User: The target is a MerR family transcriptional regulator from Desulfovibrionales, possibly a single domain: MQIREHGLPAPSVRIGTREFLELTGLTEAALAELVRMNWIVPARTAQRECLFMAADVPRVRRYVRLCMDFELHAVAGSIIVDLLERIDMLERQVRSLSGR

The starting design is a 69-residue minibinder: SLREMEKEGRNARVRVRMFREALERTGSLTLALRAWRAADSVQRANARNDDAEGVEREAERAVERVLSQ

In silico complex, binder last:
């Protein structure tokens, strides 16, 4: 494990459960709930180990901050994060169409 | 570290304040959540900036842009 230079791994890199928890700030229980909800979908190895995409780390970090800020349950937090992302996408599309 | 925890605590208070003030001003939960997101985005973009008051002012300006649309 290379950790001399702290930062987020490349987006296409897959990381194990322990590193994912450390990078996101999730508890094991919170991660299990997000996986059960299909909000985070890990790959599994032949040994049934979960591998998570590094690209999921920034989204989950935002989810954690939102849930902590407002004391939200996982379902509510994930819905709000998804809605905020959808709004941002739509705003960027509108801005692009207007030439801004 | 303790310094990182203190910084995140200040950042969280700013994000929540932006949410609450936006909600009070507009009555809109959607705009208040977008204000929270705008503050969060500024804070992430300035994660290595130690000028906490400067980052806060930038967050306030970003939120104002959201609320004046």
């Amino acid at each position: 494990m290379q950790i001399r230079e702290h930062g987020l791994p490349a987006p296409s890199v897959r990381i194990g459960t322990r590193e994912f928890l450390e990078l996101t700030g999730l508890t094991e229980a919170a991660l299990a709930e997000l996986v059960r909800m299909n909000w985070i979908v890990p790959a599994r190895t032949a040994q049934r180990e979960c591998l998570f995409m590094a690209a999921d780390v920034p989204r989950v970090r935002r989810y954690v901050r939102l849930c902590m800020d407002f004391e939200l349950h996982a379902v509510a937090g994930s819905i709000i994060v998804d809605l905020l992302e959808r709004i941002d996408m739509l705003e960027r599309q509108v801005r692009s169409l207007s030439g801004r | 570290s303790l310094r990182e925890m203190e910084k995140e605590g200040r950042n969280a208070r700013v994000r929540v304040r932006m949410f609450r003030e936006a909600l009070e001003r507009t009555g809109s939960l959607t705009l208040a959540l977008r204000a929270w997101r705008a503050a969060d985005s500024v804070q992430r973009a300035n994660a290595r900036n130690d000028d906490a008051e400067g980052v806060e002012r930038e967050a306030e300006r970003a939120v104002e842009r959201v609320l004046s649309q």

Where do they meet?

Reply: The binder's first two helices lie against a mostly helical site. There the target offers positive Arg62 and Arg65, negative Asp69, Asp88 and Glu91, and nonpolar Leu66, Phe70, Ile80, Leu84 and Ile87. All structures and binding outcomes here are computed rather than measured.

User: The binder's Val16, in helix 1, rests against target Asp69. Does Val16Lys gain or lose affinity compared with the start?

Reply: It gains a great deal of predicted affinity and becomes the working design. Lysine also rests against Asp69. No salt bridge appears, but a positive side chain probably suits this acidic neighbour better than valine does.

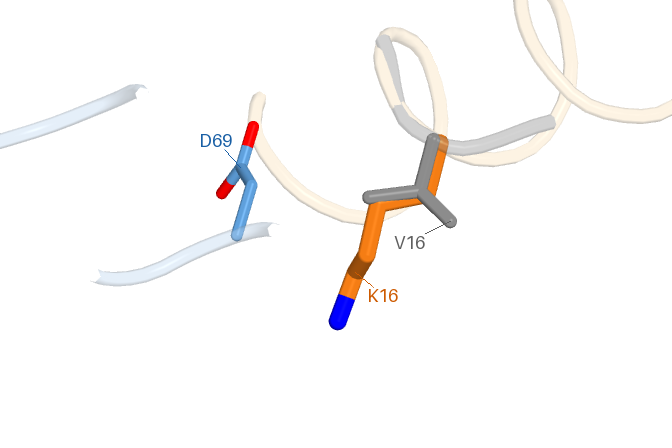
Val16Lys beside target Asp69, with the old side chain in gray, the new one in orange and the target in blue. These views use one predicted model apiece and draw its polar contacts as dashes; the description keeps to bonds found in a majority of the models.

User: Binder Arg44, in helix 2, lies against the target's Arg65. Good or bad for binding: Arg44Glu?

Reply: Very good, by prediction, and it is carried forward. Glutamate forms salt bridges with target Arg61 and Arg65, so the likely reason is that repulsion gives way to attraction.

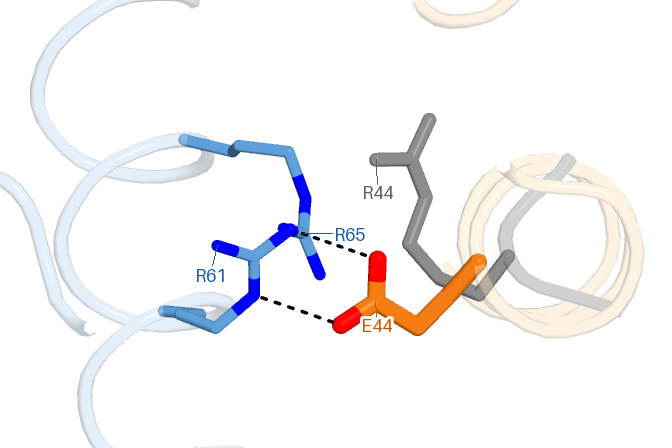
Arg44Glu with target Arg61 and Arg65.

User: Glu53, in the binder's third helix, has no lasting contact with the target. Is binding lost with Glu53Ala?

Reply: No, predicted binding is preserved. Alanine makes no lasting contact either, which probably explains the tolerance. The working design keeps Glu53.

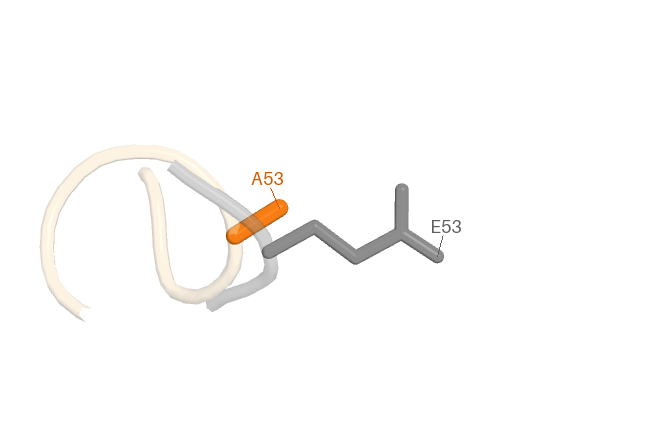
Glu53Ala, with no target residue near enough to show.

User: Binder Asp40, in helix 2, forms salt bridges with target Arg62 and Arg65. Would Asp40Gln mature affinity?

Reply: No, it erodes modelled affinity, so Asp40 stays. Glutamine touches Arg62 and hydrogen-bonds to it, but both salt bridges go. Elsewhere on the binder, Glu44 loses its bridge to Arg65, Glu8 gains one, and Arg37 meets Arg62. These rearrangements apparently cannot replace the missing charge.

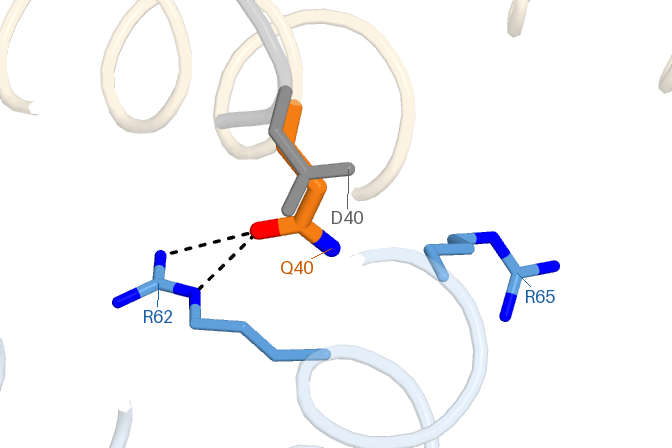
Asp40Gln with target Arg62 and Arg65.

User: Leu33, in the binder's second helix, nestles against target Ile80 and Leu84. Does Leu33Asp gain or lose affinity against the working design?

Reply: It loses heavily in the prediction and is dropped. Aspartate still touches Leu84 and pairs with target Arg62, but leaves Ile80. Meanwhile binder Asp40 and Ser41 lose their bonds to Arg62, and binder Arg37 shifts from Leu84 to Arg62. The new charge probably suits the nonpolar patch poorly and draws Arg62 from its partners.

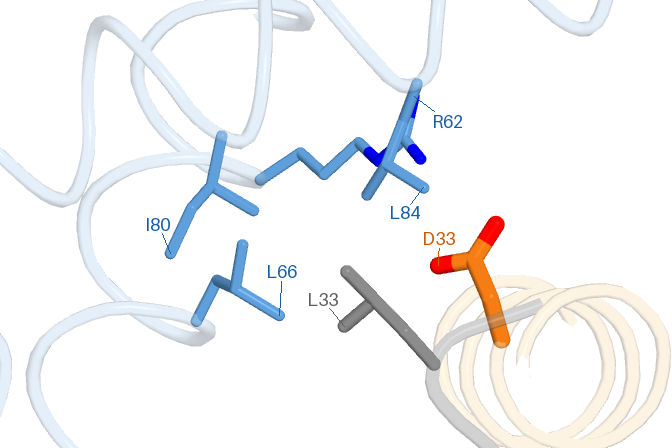
Leu33Asp with target Arg62, Leu66, Ile80 and Leu84.

User: Binder Arg15, in helix 1, lies along the similarly charged target Arg65 and forms a salt bridge with Asp69. Is Arg15His good or bad for binding?

Reply: Very bad, as modelled, so Arg15 remains. Histidine only grazes those two residues. Being shorter and mostly neutral, it presumably lacks the reach and charge for the bridge.

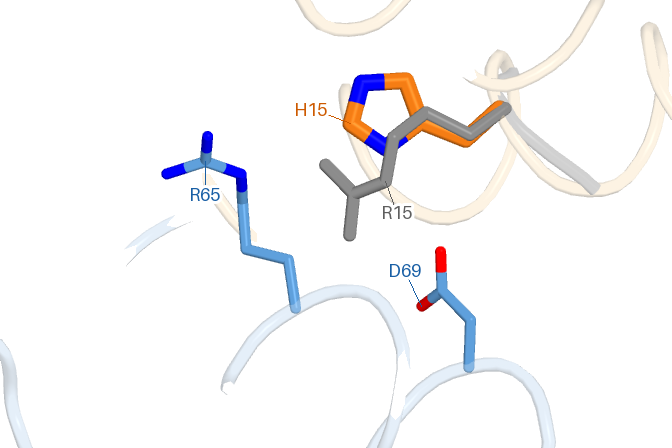
Arg15His with target Arg65 and Asp69.

User: Back to binder Asp40, which bridges target Arg62 and Arg65. Is binding lost with Asp40Ile?

Reply: Yes, predicted binding declines sharply, and the candidate is set aside. Isoleucine leans on Arg65 but makes neither bridge. Binder Trp36 and Ser41 lose their contacts with Arg62, and Glu44 loses its bridge to target Arg61. Glutamine can at least hydrogen-bond here, which may be why it costs less.

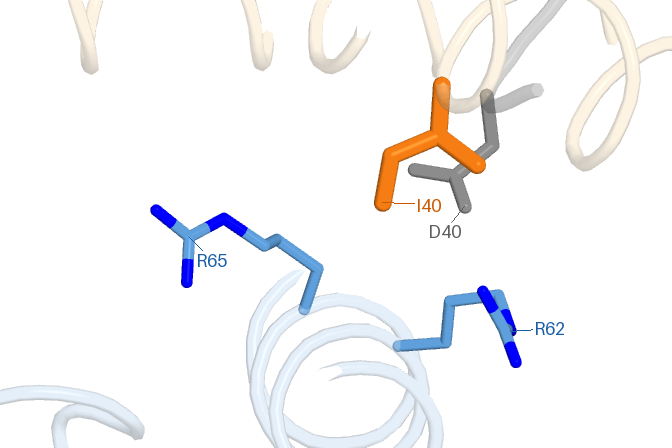
Asp40Ile with target Arg62 and Arg65.

User: Binder Glu8, in helix 1, just brushes target Arg65. Would Glu8Gln count as affinity-maturing?

Reply: No, computed affinity stays flat, and Glu8 is retained. Glutamine has no persistent target contact, suggesting that the original touch is worth little.

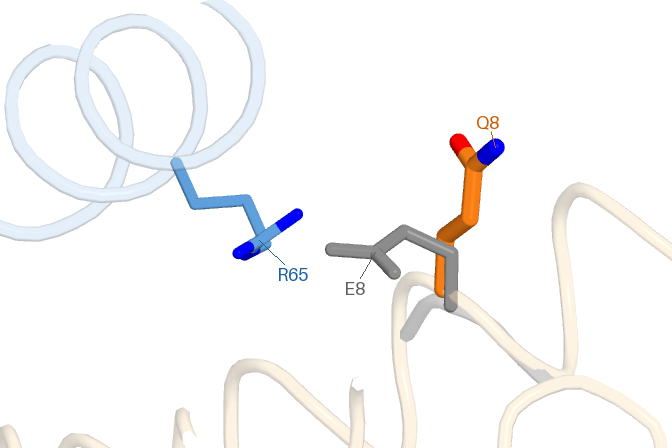
Glu8Gln with target Arg65.

User: The working design's Lys16 sits against target Asp69. Does Lys16Arg gain or lose affinity?

Reply: It loses predicted affinity, so lysine stays. Arginine keeps the contact and even adds a salt bridge to Asp69, so the contacts don't explain the decline.

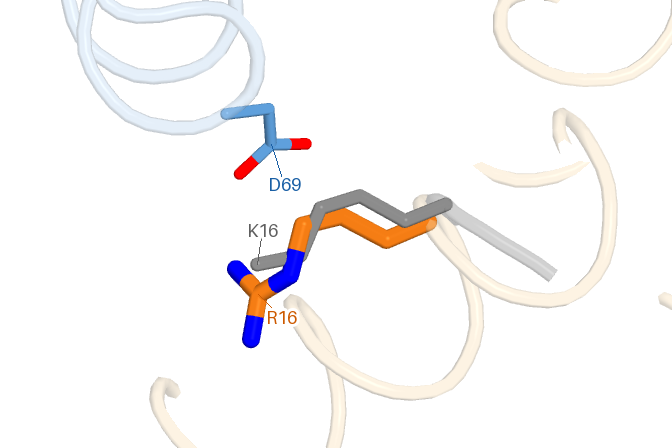
Lys16Arg with target Asp69.

User: Binder Ala12, in helix 1, scarcely reaches target Asp69. Good or bad for binding: Ala12Tyr?

Reply: Very bad in the prediction, and alanine is kept. The candidate has no reliable modelled placement on the target, so its contacts can't be described. One possibility is that the bulky ring has no room there.

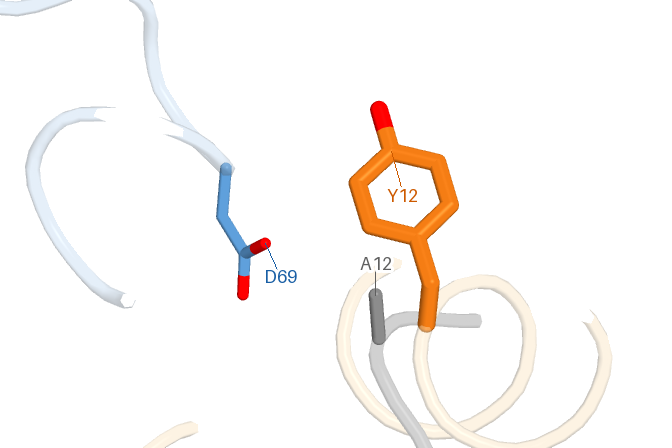
Ala12Tyr with target Asp69.

User: Binder Trp36, in helix 2, fits among target Arg62, Arg65, Leu66, Asp69 and Phe70, and hydrogen-bonds to Asp69. Is binding lost with Trp36Ile?

Reply: Yes, binding is expected to fall steeply, so Trp36 stays. No trustworthy arrangement of the complex emerges. Isoleucine lacks both the broad ring and its hydrogen-bond donor, so the mutation probably removes a central anchor.

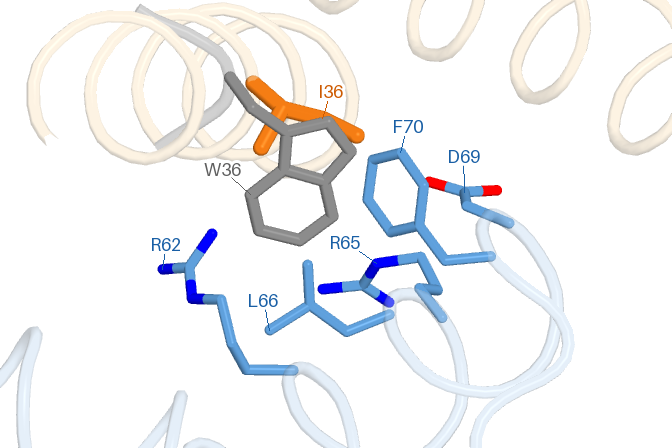
Trp36Ile with target Arg62, Arg65, Leu66, Asp69 and Phe70.

User: Next along the binder, Arg37 touches target Leu84 and forms a salt bridge with Asp88. Would Arg37Ala be an affinity-maturing mutation?

Reply: Yes, it improves predicted affinity and joins the working design. Alanine gives up the bridge but still touches Leu84, and a backbone hydrogen bond to target Arg62 appears. Removing a long, positive side chain near Arg62 may let that residue settle more favorably.

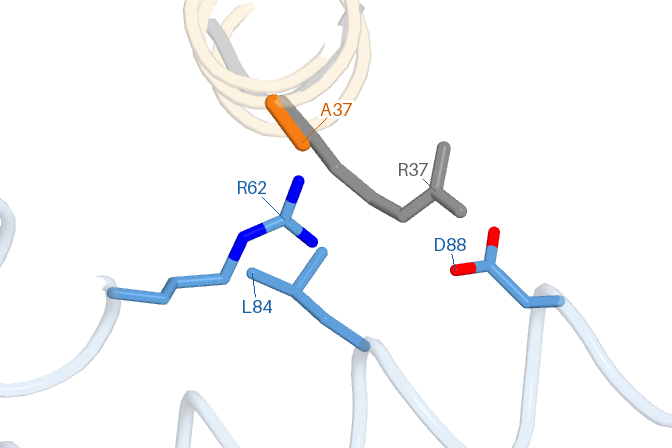
Arg37Ala with target Arg62, Leu84 and Asp88.

User: Arg48, in a binder loop, leans on His6 in a target loop. Does Arg48Gly gain or lose affinity?

Reply: Neither; modelled affinity is conserved. Glycine has no stable contact with the target, so the touch on His6 seems dispensable. The working design keeps Arg48.

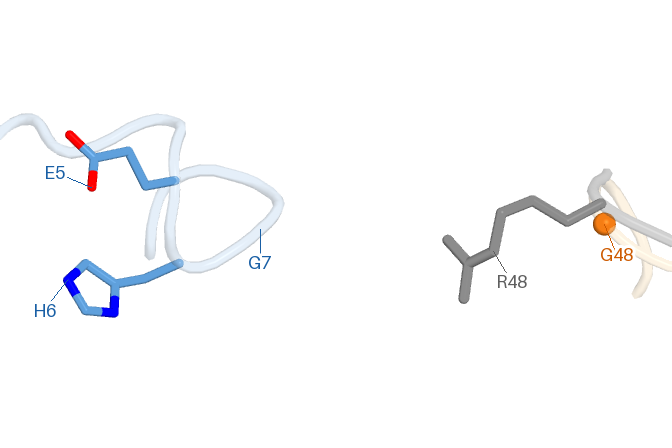
Arg48Gly with target Glu5, His6 and Gly7.

User: Returning to binder Trp36, with its broad contact from target Arg62 to Phe70, is Trp36Val good or bad for binding?

Reply: Very bad, as computed, and it is not adopted. Valine reaches only Phe70, losing the other contacts and the hydrogen bond to Asp69. Like isoleucine, it appears too small to stand in for the ring.

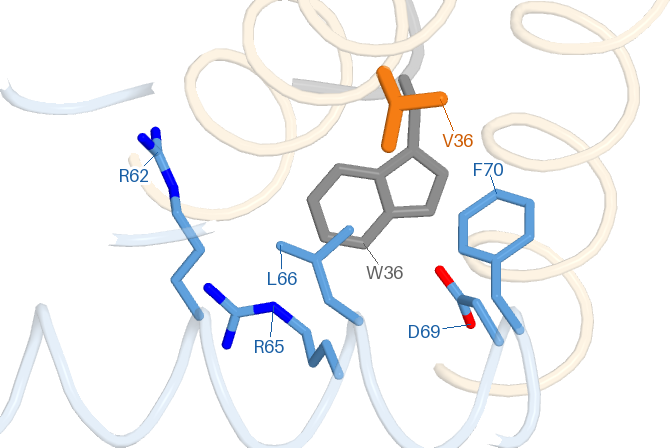
Trp36Val with target Arg62, Arg65, Leu66, Asp69 and Phe70.

User: Binder Ser41, in helix 2, hydrogen-bonds to target Arg62. Is binding lost with Ser41Asp?

Reply: No, it is predicted to hold about level, and serine stays. Aspartate turns the hydrogen bond into a salt bridge. Arg62 already pairs with binder Asp40, so another acid may have little to add.

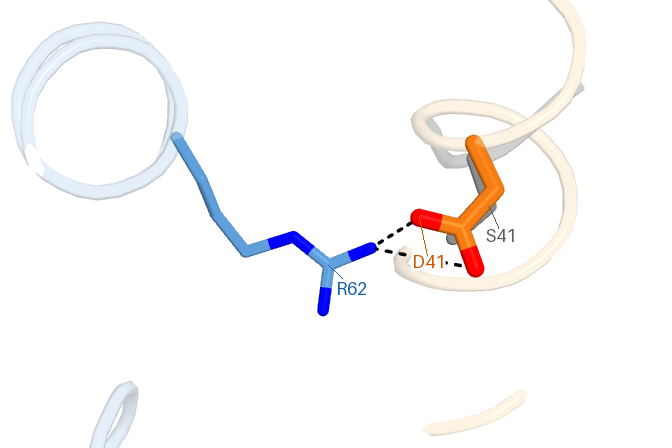
Ser41Asp with target Arg62.

User: What about reversing the charge of binder Glu8, which only skims target Arg65? Would Glu8Arg mature affinity?

Reply: No, expected affinity hardly moves, and the working design is unchanged. Arginine finds no regular partner on the target. With negative, neutral and positive residues faring alike, this position looks peripheral.

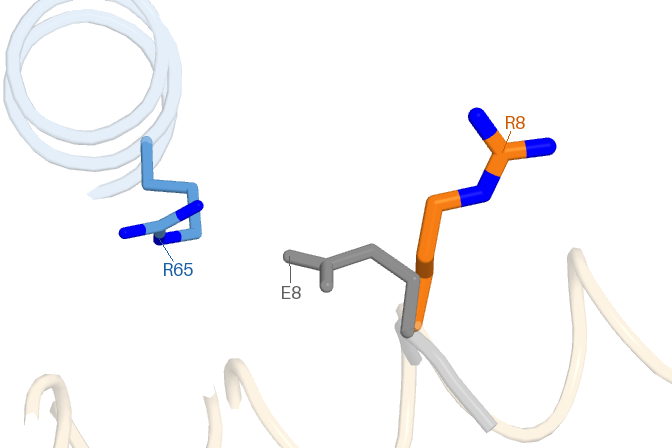
Glu8Arg with target Arg65.

User: Binder Ala45, in helix 2, makes glancing contact with target His6. Does Ala45Thr gain or lose affinity?

Reply: Neither, according to the prediction, so alanine remains. Threonine's contact with His6 is just as faint, and its extra atoms seem to contribute little.

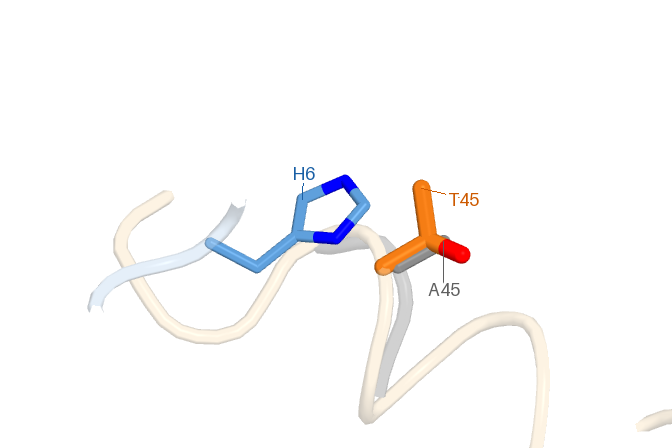
Ala45Thr with target His6.

User: Binder Arg15 still lies along target Arg65 and bridges to Asp69. Good or bad for binding: Arg15Asp?

Reply: Bad, with a large predicted loss, so arginine is kept. The bridge disappears and a negative charge now sits near Asp69. Repulsion may contribute, but histidine also fares very poorly, which points to the loss of arginine's reach and salt bridge as the shared cause.

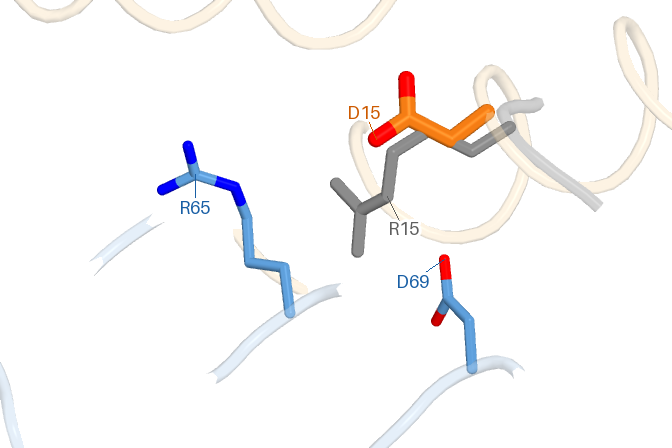
Arg15Asp with target Arg65 and Asp69.

User: Which candidate ranks best overall?

Reply: Val16Lys/Arg37Ala/Arg44Glu, which is predicted to bind far better than the start and has a confidently modelled interface. Its sequence is: SLREMEKEGRNARVRKRMFREALERTGSLTLALRAWAAADSVQEANARNDDAEGVEREAERAVERVLSQ

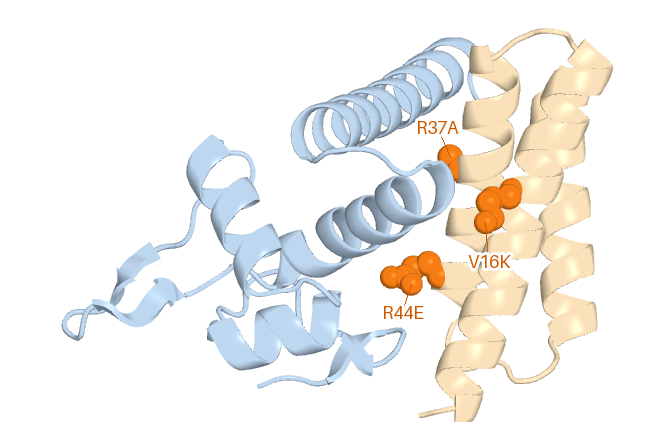
The whole final complex, with the target in pale blue, the binder in pale orange and the side chains of Val16Lys/Arg37Ala/Arg44Glu as orange spheres.

User: What does this target want from a binder?

Reply: The predictions favor an aromatic anchor surrounded by matched charges. The anchor is binder Trp36, which spreads across the target helix bearing Leu66 and Phe70 and hydrogen-bonds to Asp69. Binder positions 40 and 44 favor acids, aspartate and glutamate respectively, facing the target's cluster of Arg61, Arg62 and Arg65. Near target Asp69, positive residues do best: arginine at binder position 15, and lysine ahead of arginine at 16.

Small side chains are favored at binder positions 12 and 37, where alanine outranks tyrosine and arginine respectively. Position 33 favors leucine over aspartate, although Leu33 is not among the final complex's contacts. Binder Phe19 meets target Phe70 and binder Arg34 pairs with target Glu91, but no mutation tests their importance.

The predictions argue against shrinking the binder's Trp36, removing the charge at 40, shortening Arg15, adding a bulky ring at 12 or placing an acid at 15 or 33. The substitutions at 8, 41, 45, 48 and 53 make little difference. An extra salt bridge alone is a poor guide, since modelled binding can fall when one is added and rise when one is removed.